Side-chain substitutions in a minibinder against a PPOX class oxidoreductase

A loop tryptophan, accompanied by other aromatic residues and several arginines, marked the binding site on the target, a TIGR03667 family PPOX class F420-dependent oxidoreductase from Actinomycetota. All structures were computer models, and effects on binding were predicted from their interfaces rather than measured.

Target sequence: MIDERTDLGALVARHLREDRVVWLTTVTPGGAPVPSPVWFWWDGEDTVYVFSLPDTPRTRNIAANGKVSLNFAGDGSGGDIVIVSGVASLEPDDAPVHKLPAYVSKYAWGFERLRIAPEQFAAKYSMPVRIRLTKVRGHK

Starting binder, 76 residues: HVNPEAAEFLDSILDQLDQREQQELVAAFMDEDEFLSVLREIARARGYDVSEEELREAIEANPRFYQDFFERFMGR

Folding the sequences together gives this model.
């Protein structure tokens, strides 16, 4: 759980709520880190949700090794740093993204940019991923 | 009307982006004007003489471009 009463917790929570893209690093079977940008939604507690294409390098890496890192953009000069460690799992039985209203609301601009309905996005990005957050670090 | 150079550039560019170009376009994705500005600079570096408006028009005529970009660089 992220304790927003602390300076670090407040910083982390702000980025989890407000940032539109985070860089998700997964690990290949050979141990190589692979960062990629994702849309995400944080439940306000210990879970971040990502919706991926099925059967990709990202999903195969997660299936083999759930240890992941989430990195936010920062300010470009070494400030506004937020890094979150977690354990990712593929959740094929979770509800599709279009049935998660908070996610749909967060990315309404994005569905318009992509010119697709949330239902079309859900049909394509049909692998729900849960990331259970385990450790946070950062600084302004 | 769609500029044929803009259309040709868009048909091939997603397979040809280097890492720096990919990162700049991902960072600009939520702001279409910034995205088109970056995309035009990439086009000019490859010898395409196209404007941001010509790129916008070509994307409107090829509506899968943004979806293909997202899939390629954010969905895998």
């Amino acid at each position: 759980m992220i304790d927003e009463r602390t300076d670090l917790g407040a910083l982390v929570a702000r980025h989890l709520r407000e940032d539109r893209v985070v860089w998700l690093t997964t690990v290949t079977p050979g141990g190589a880190p692979v960062p990629s940008p994702v849309w995400f939604w944080w439940d306000g507690e210990d879970t971040v949700y990502v919706f991926s294409l099925p059967d990709t390098p990202r999903t195969r890496n997660i299936a083999a090794n759930g240890k992941v890192s989430l990195n936010f953009a920062g300010d470009g000069s070494g400030g506004d740093i937020v890094i979150v460690s977690g354990v990712a799992s593929l959740e094929p039985d979770d509800a599709p993204v279009h049935k998660l209203p908070a996610y749909v609301s967060k990315y309404a601009w994005g569905f318009e940019r992509l010119r697709i309905a949330p239902e079309q996005f859900a049909a394509k990005y049909s692998m729900p991923v849960r990331i259970r957050l385990t450790k946070v670090r950062g600084h302004k | 009307h769609v500029n044929p150079e803009a259309a040709e550039f868009l048909d091939s560019i997603l397979d040809q982006l280097d890492q720096r170009e990919q990162q700049e376009l991902v960072a600009a994705f939520m702001d279409e004007d910034e995205f088109l500005s970056v995309l035009r600079e990439i086009a000019r570096a490859r010898g395409y003489d196209v404007s941001e408006e010509e790129l916008r028009e070509a994307i409107e005529a090829n509506p899968r471009f943004y979806q293909d970009f997202f899939e390629r660089f954010m969905g895998r």

In the starting model, binder helix 5 faced target P37, W39, L114, F121 and Y125, while helix 2 and the following loop reached target R20, P37, W109 and R113. Each mutant was made from the running best, initially the starting binder, and compared with it.

D31N+F70I was predicted to be strongly deleterious, and the mutant could not be placed reliably. Binder D31, in a loop, had only grazed target R113, whereas F70 in helix 5 had rested against target W39, L114, F121 and Y125. Losing that ring was the likelier cause, although the substitutions were not separated.

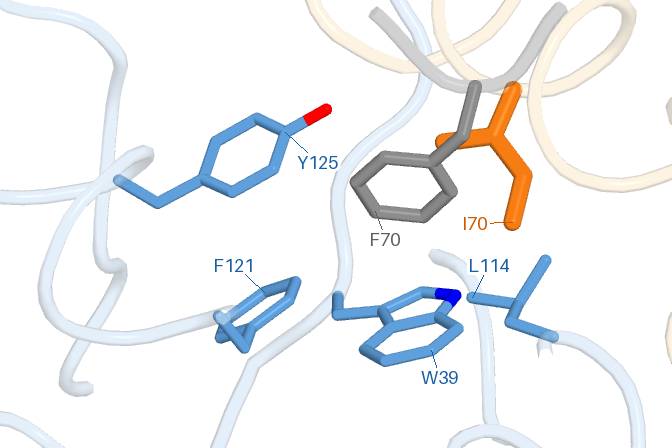
F70I beside target W39, L114, F121 and Y125, with the old side chain gray, the new one orange and target residues blue. These views use one predicted model apiece and draw its polar contacts as dashes; the discussion ignores those that don't recur across predictions.

V26I+Q67F was predicted to diminish binding. In helix 2, I26 lost the contact valine had made with target P37. In helix 5, F67 reached target K124 and Y125 but could not keep glutamine's hydrogen bond to the target L114 backbone. Binder M74 also lost its hold on target P37 and R58, and new contacts with target R115 evidently did not compensate.

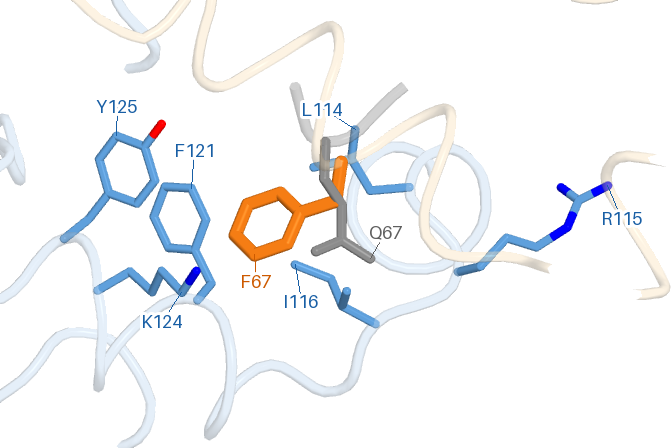
Q67F with target L114, R115, I116, F121, K124 and Y125.

M74F was predicted to boost binding and became the running best. Near the end of helix 5, methionine had touched target P37; phenylalanine also covered V21, V38 and W39, keeping the backbone hydrogen bond to target R58. The broad ring probably filled this nonpolar patch more completely.

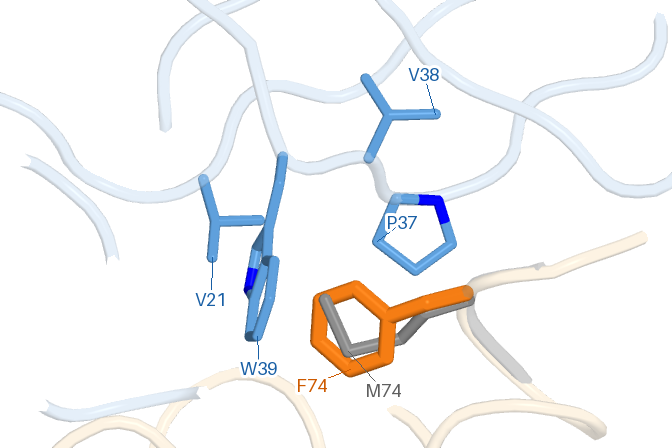
M74F with target V21, P37, V38 and W39.

E60F, in helix 4, was predicted to be neutral and was not kept. A salt bridge to target R115 gave way to packing and a backbone hydrogen bond with the same arginine, apparently an even exchange.

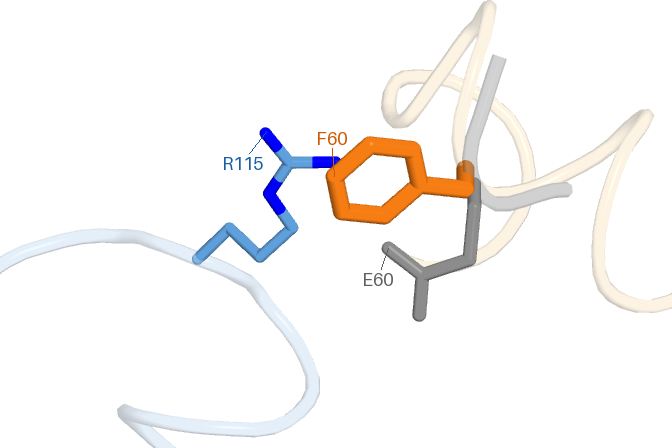
E60F with target R115.

For F70L+E71K, the prediction was sharply diminished binding, with no dependable placement. Leucine removed the ring that had met target W39, L114, F121 and Y125. Binder E71 had touched target L53 and formed a salt bridge with K124, which lysine would be expected to repel. Either change could have been responsible.

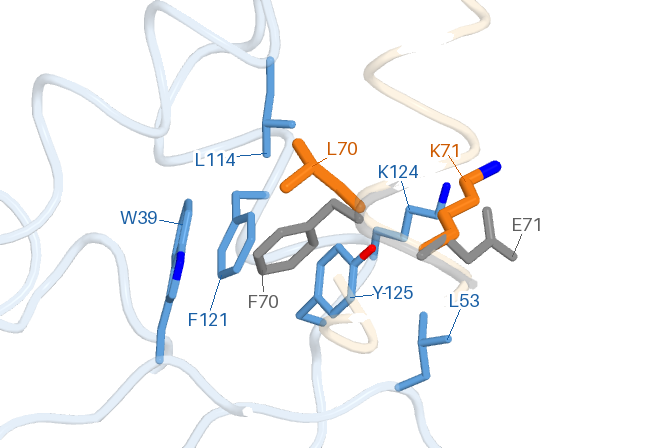
F70L+E71K laid onto the earlier pose, with target W39, L53, L114, F121, K124 and Y125.

F29W+F74L was predicted to be highly deleterious, and its binding position was uncertain. Binder F29, in helix 2, had leaned on target R113 and hydrogen-bonded to it through the backbone. Tryptophan may have crowded that spot, or leucine may have covered target V21, P37, V38 and W39 less well than F74.

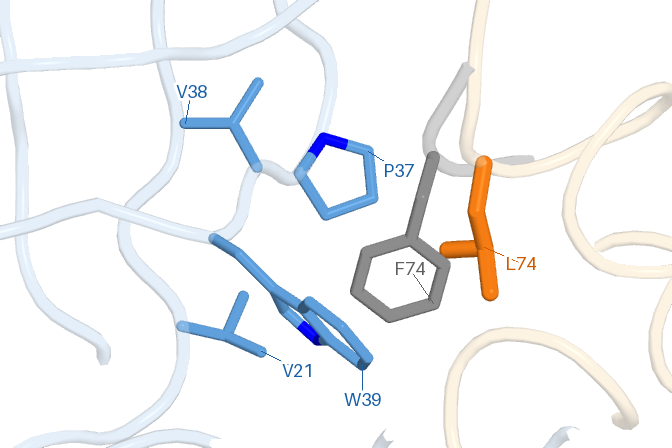
F74L with target V21, P37, V38 and W39.

Q67N was predicted to leave binding essentially unchanged and was set aside. The shorter amide lost contact with target I116 but kept the hydrogen bond to the L114 backbone, while binder V26 gained target W23. Either amide therefore seemed adequate.

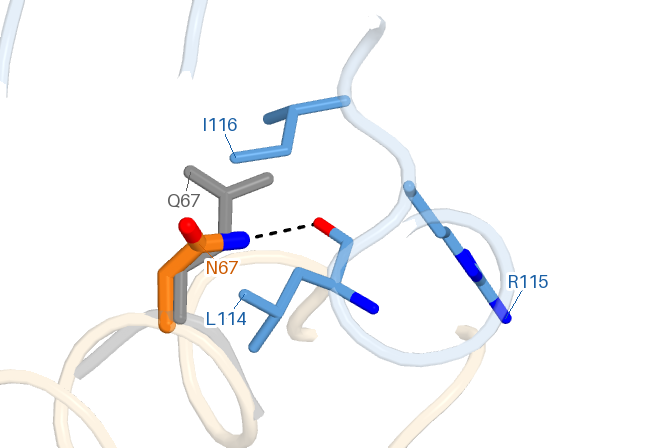
Q67N with target L114, R115 and I116.

P63Q+F70V was predicted to diminish binding severely, and no trustworthy complex emerged. Binder P63, in a loop, had only brushed target R115, though replacing proline can loosen a backbone. More probably, valine was too small to span target W39, L114, F121 and Y125.

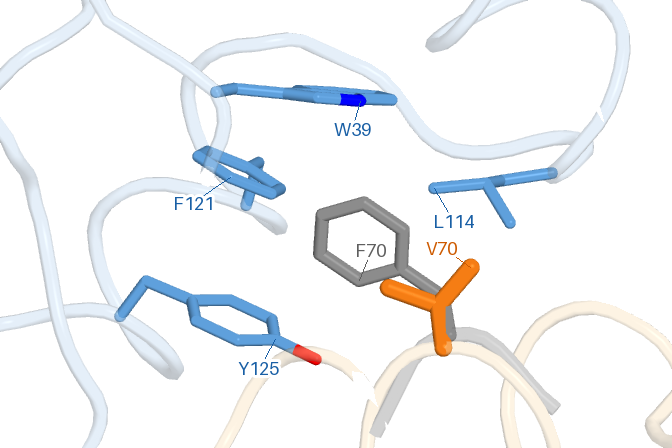
F70V with target W39, L114, F121 and Y125.

M30P+F73I was predicted to be beneficial, and both substitutions entered the running best. In the loop after helix 2, proline retained target R20 and W109 but gave up V21. In helix 5, I73 settled against target P37, which phenylalanine had scarcely reached. Binder Q23 gained target W23, and binder F29 gained target W109. A stiffer loop or a closer fit at P37 could have explained the gain.

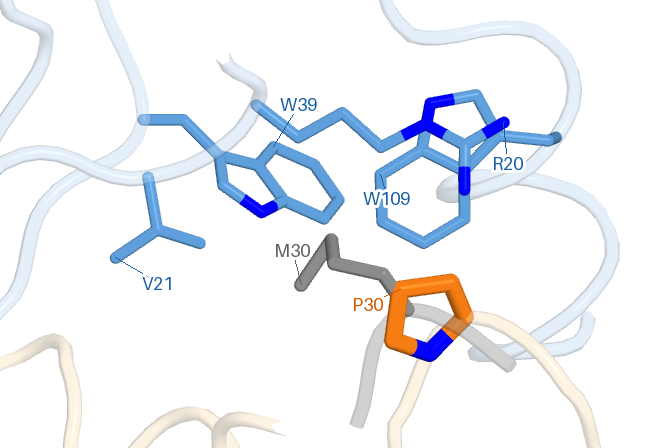
M30P with target R20, V21, W39 and W109.

P30V+I73H was predicted to be neutral and was not retained. V30 kept target R20 and W109 and added a backbone hydrogen bond to R113, while the more polar H73 drew away from target P37. Binder Q23, F29 and E71 also shed contacts. Gains and losses may have cancelled.

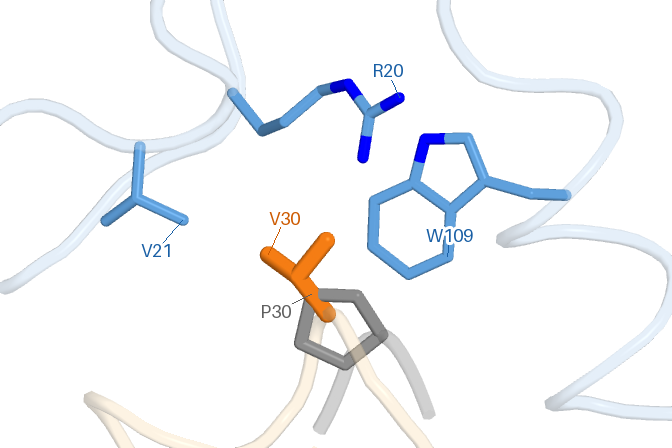
P30V with target R20, V21 and W109.

E32Y+Y66V was predicted to be deleterious. The binder adopted a different pose: position 32, in helix 3, moved from target R113 to W23, S36 and P37, and position 66, in helix 5, from target R113, L114 and R115 to V21 and P37. These contacts thus reflected a rearranged interface more than a local change in fit.

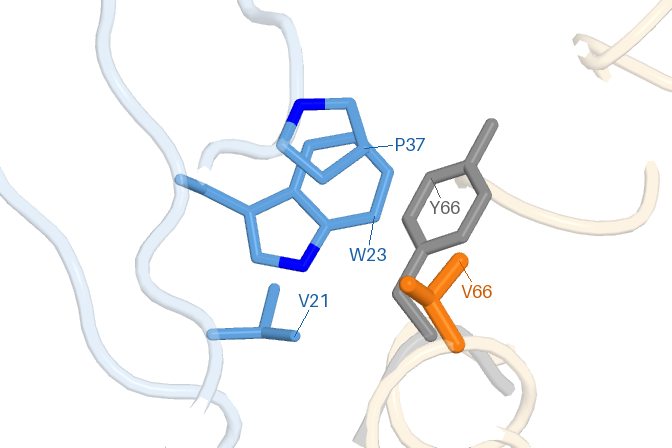
Y66V with the old binder laid onto the new pose, beside target V21, W23 and P37.

With P30R+Y66V, predicted binding stayed about level, and the running best stood. R30 still touched target W109 but brought a positive charge near R20, and V66 hardly reached target R113 and L114. The contacts did not explain this tolerance, but it suggested that Y66V alone had not caused the previous decline.

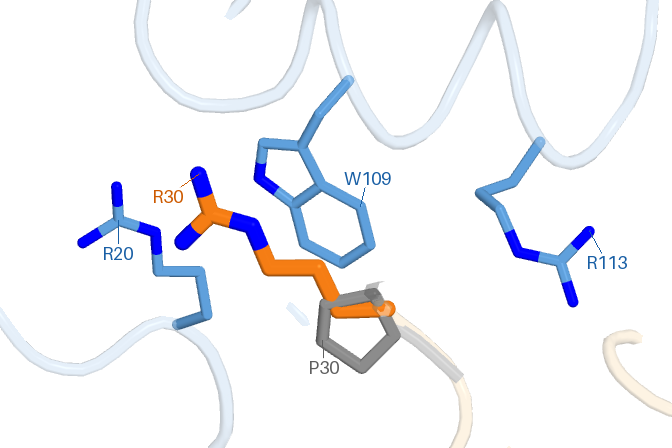
P30R with target R20, W109 and R113.

Q16R+R76A was predicted to boost binding, and the pair was carried forward. Position 16, in helix 1, had no lasting target contact before or after. The terminal A76 kept its backbone-to-backbone hydrogen bond with target R58, and binder P30 gained a backbone hydrogen bond to target R113, while binder F29 lost target L114. Removing a positive side chain near R58 may have helped, but neither substitution was tested alone.

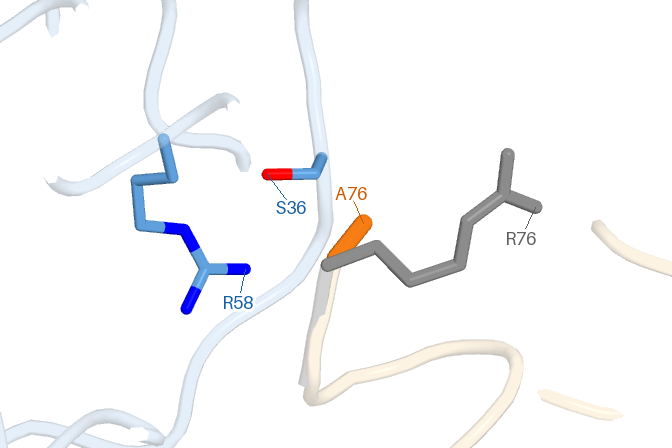
R76A with target S36 and R58.

F29L was predicted to be neutral and was not adopted. Leucine stopped packing against target R113 but preserved the backbone hydrogen bond to it and the contact with target W109. Binder V26 gained target V21, and binder E60 formed a salt bridge with target R115. A ring appeared unnecessary at position 29.

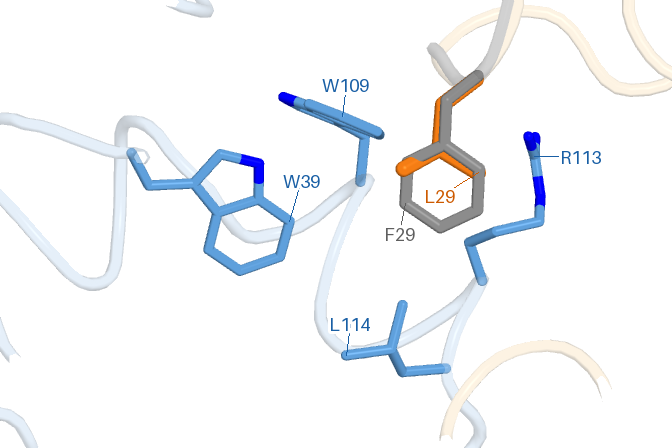
F29L with target W39, W109, R113 and L114.

R64D+F70A was predicted to diminish binding greatly. Position 64, in helix 5, made no consistent target contact in either form. A70 retained only target L114, losing W39, F121 and Y125, and nearby binder F74 lost target V38 and W39. This pointed to the missing ring, which may also have supported its neighbor, although the charge reversal could have contributed.

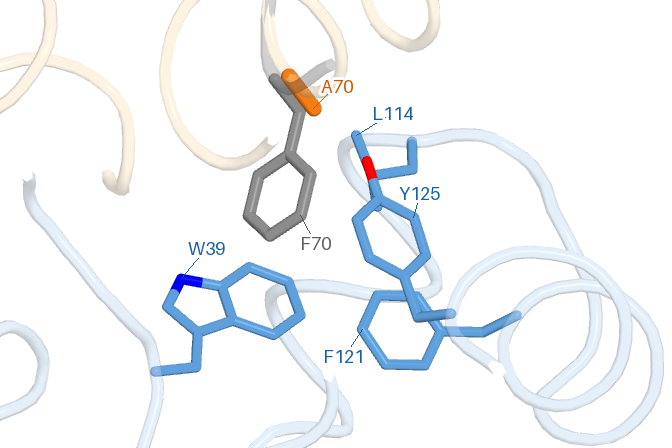
F70A with target W39, L114, F121 and Y125.

A strongly deleterious effect was predicted for P30D+E32W. D30 kept target R20 and W109 and formed a salt bridge with R20, but lost the backbone hydrogen bond to target R113. W32 lay against R113, as glutamate had. Removing an acid near that arginine, or placing one against W109, may have been costly, but the contacts did not account for so large a drop.

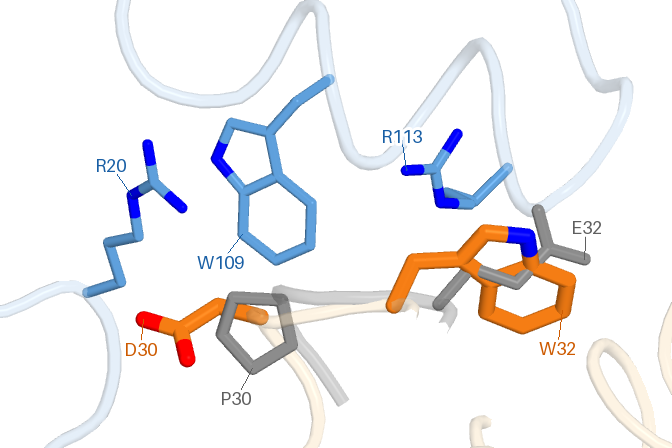
P30D+E32W with target R20, W109 and R113.

F29L+I59V was predicted to have little effect on binding and was not kept. L29 maintained phenylalanine's contacts with target W109 and R113, and shortening binder I59 in helix 4 removed only a glancing contact with target R115. Both changes appeared to be tolerated.

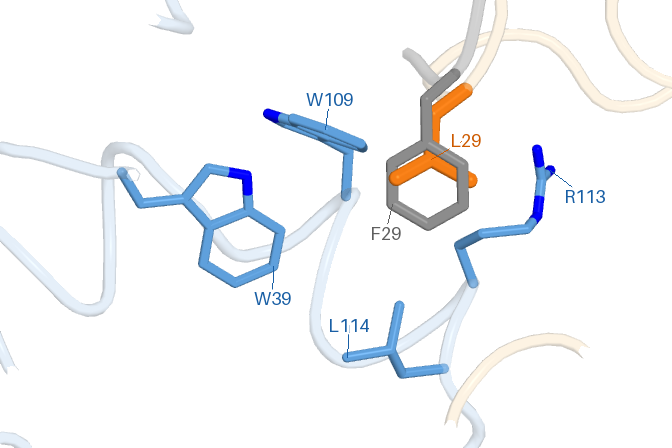
F29L with target W39, W109, R113 and L114.

G75W+A76Y was predicted to be severely deleterious. Glycine, ending helix 5, had skimmed target L53, T56, R58 and Y125; tryptophan pressed against target V38, V50, F51, S52, R58 and Y125. Y76 touched target S36 and lost the backbone hydrogen bond to R58. Binder Q23, V26 and P30 lost contacts too, suggesting that the added bulk disturbed the wider interface.

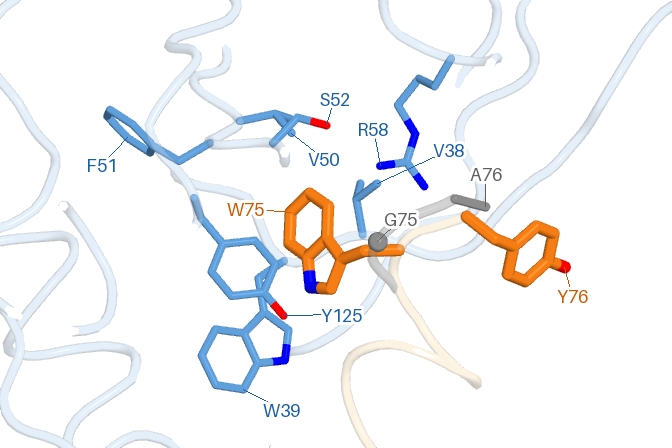
G75W+A76Y with target V38, W39, V50, F51, S52, R58 and Y125.

The best design overall carried Q16R+M30P+F73I+M74F+R76A. It was predicted to bind far better than the starting binder, and its interface was modelled with confidence.

Final sequence: HVNPEAAEFLDSILDRLDQREQQELVAAFPDEDEFLSVLREIARARGYDVSEEELREAIEANPRFYQDFFERIFGA

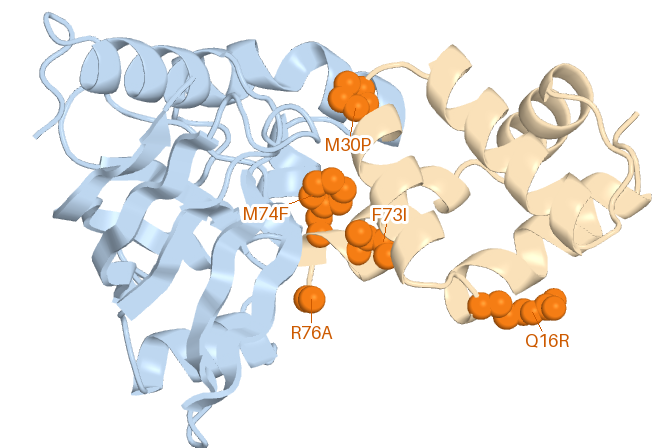
The whole final complex, with the target pale blue, the binder pale orange and side chains that differ from the start as orange spheres.

Taken together, the predictions favored two phenylalanines on binder helix 5: F70 against target W39, L114, F121 and Y125, and F74 against target V21, P37, V38 and W39. Only the benefit of F74 was isolated, but every mutant that replaced F70 with a smaller aliphatic residue fared far worse. Around this core, the models favored an amide at binder position 67 to bond with the target L114 backbone, an acid at 71 facing target K124, and a small end to the chain, with the backbone of 76 meeting target R58.

Near target W109 and R113, binder position 29 accepted phenylalanine or leucine, and position 30 accepted proline, valine or arginine. Positions 60, 66 and 73 also tolerated change. The predictions argued against shrinking either core ring and, on the evidence of double mutants only, against large aromatics at binder positions 32, 75 and 76. Added contacts or a new salt bridge did not by themselves ensure better predicted binding.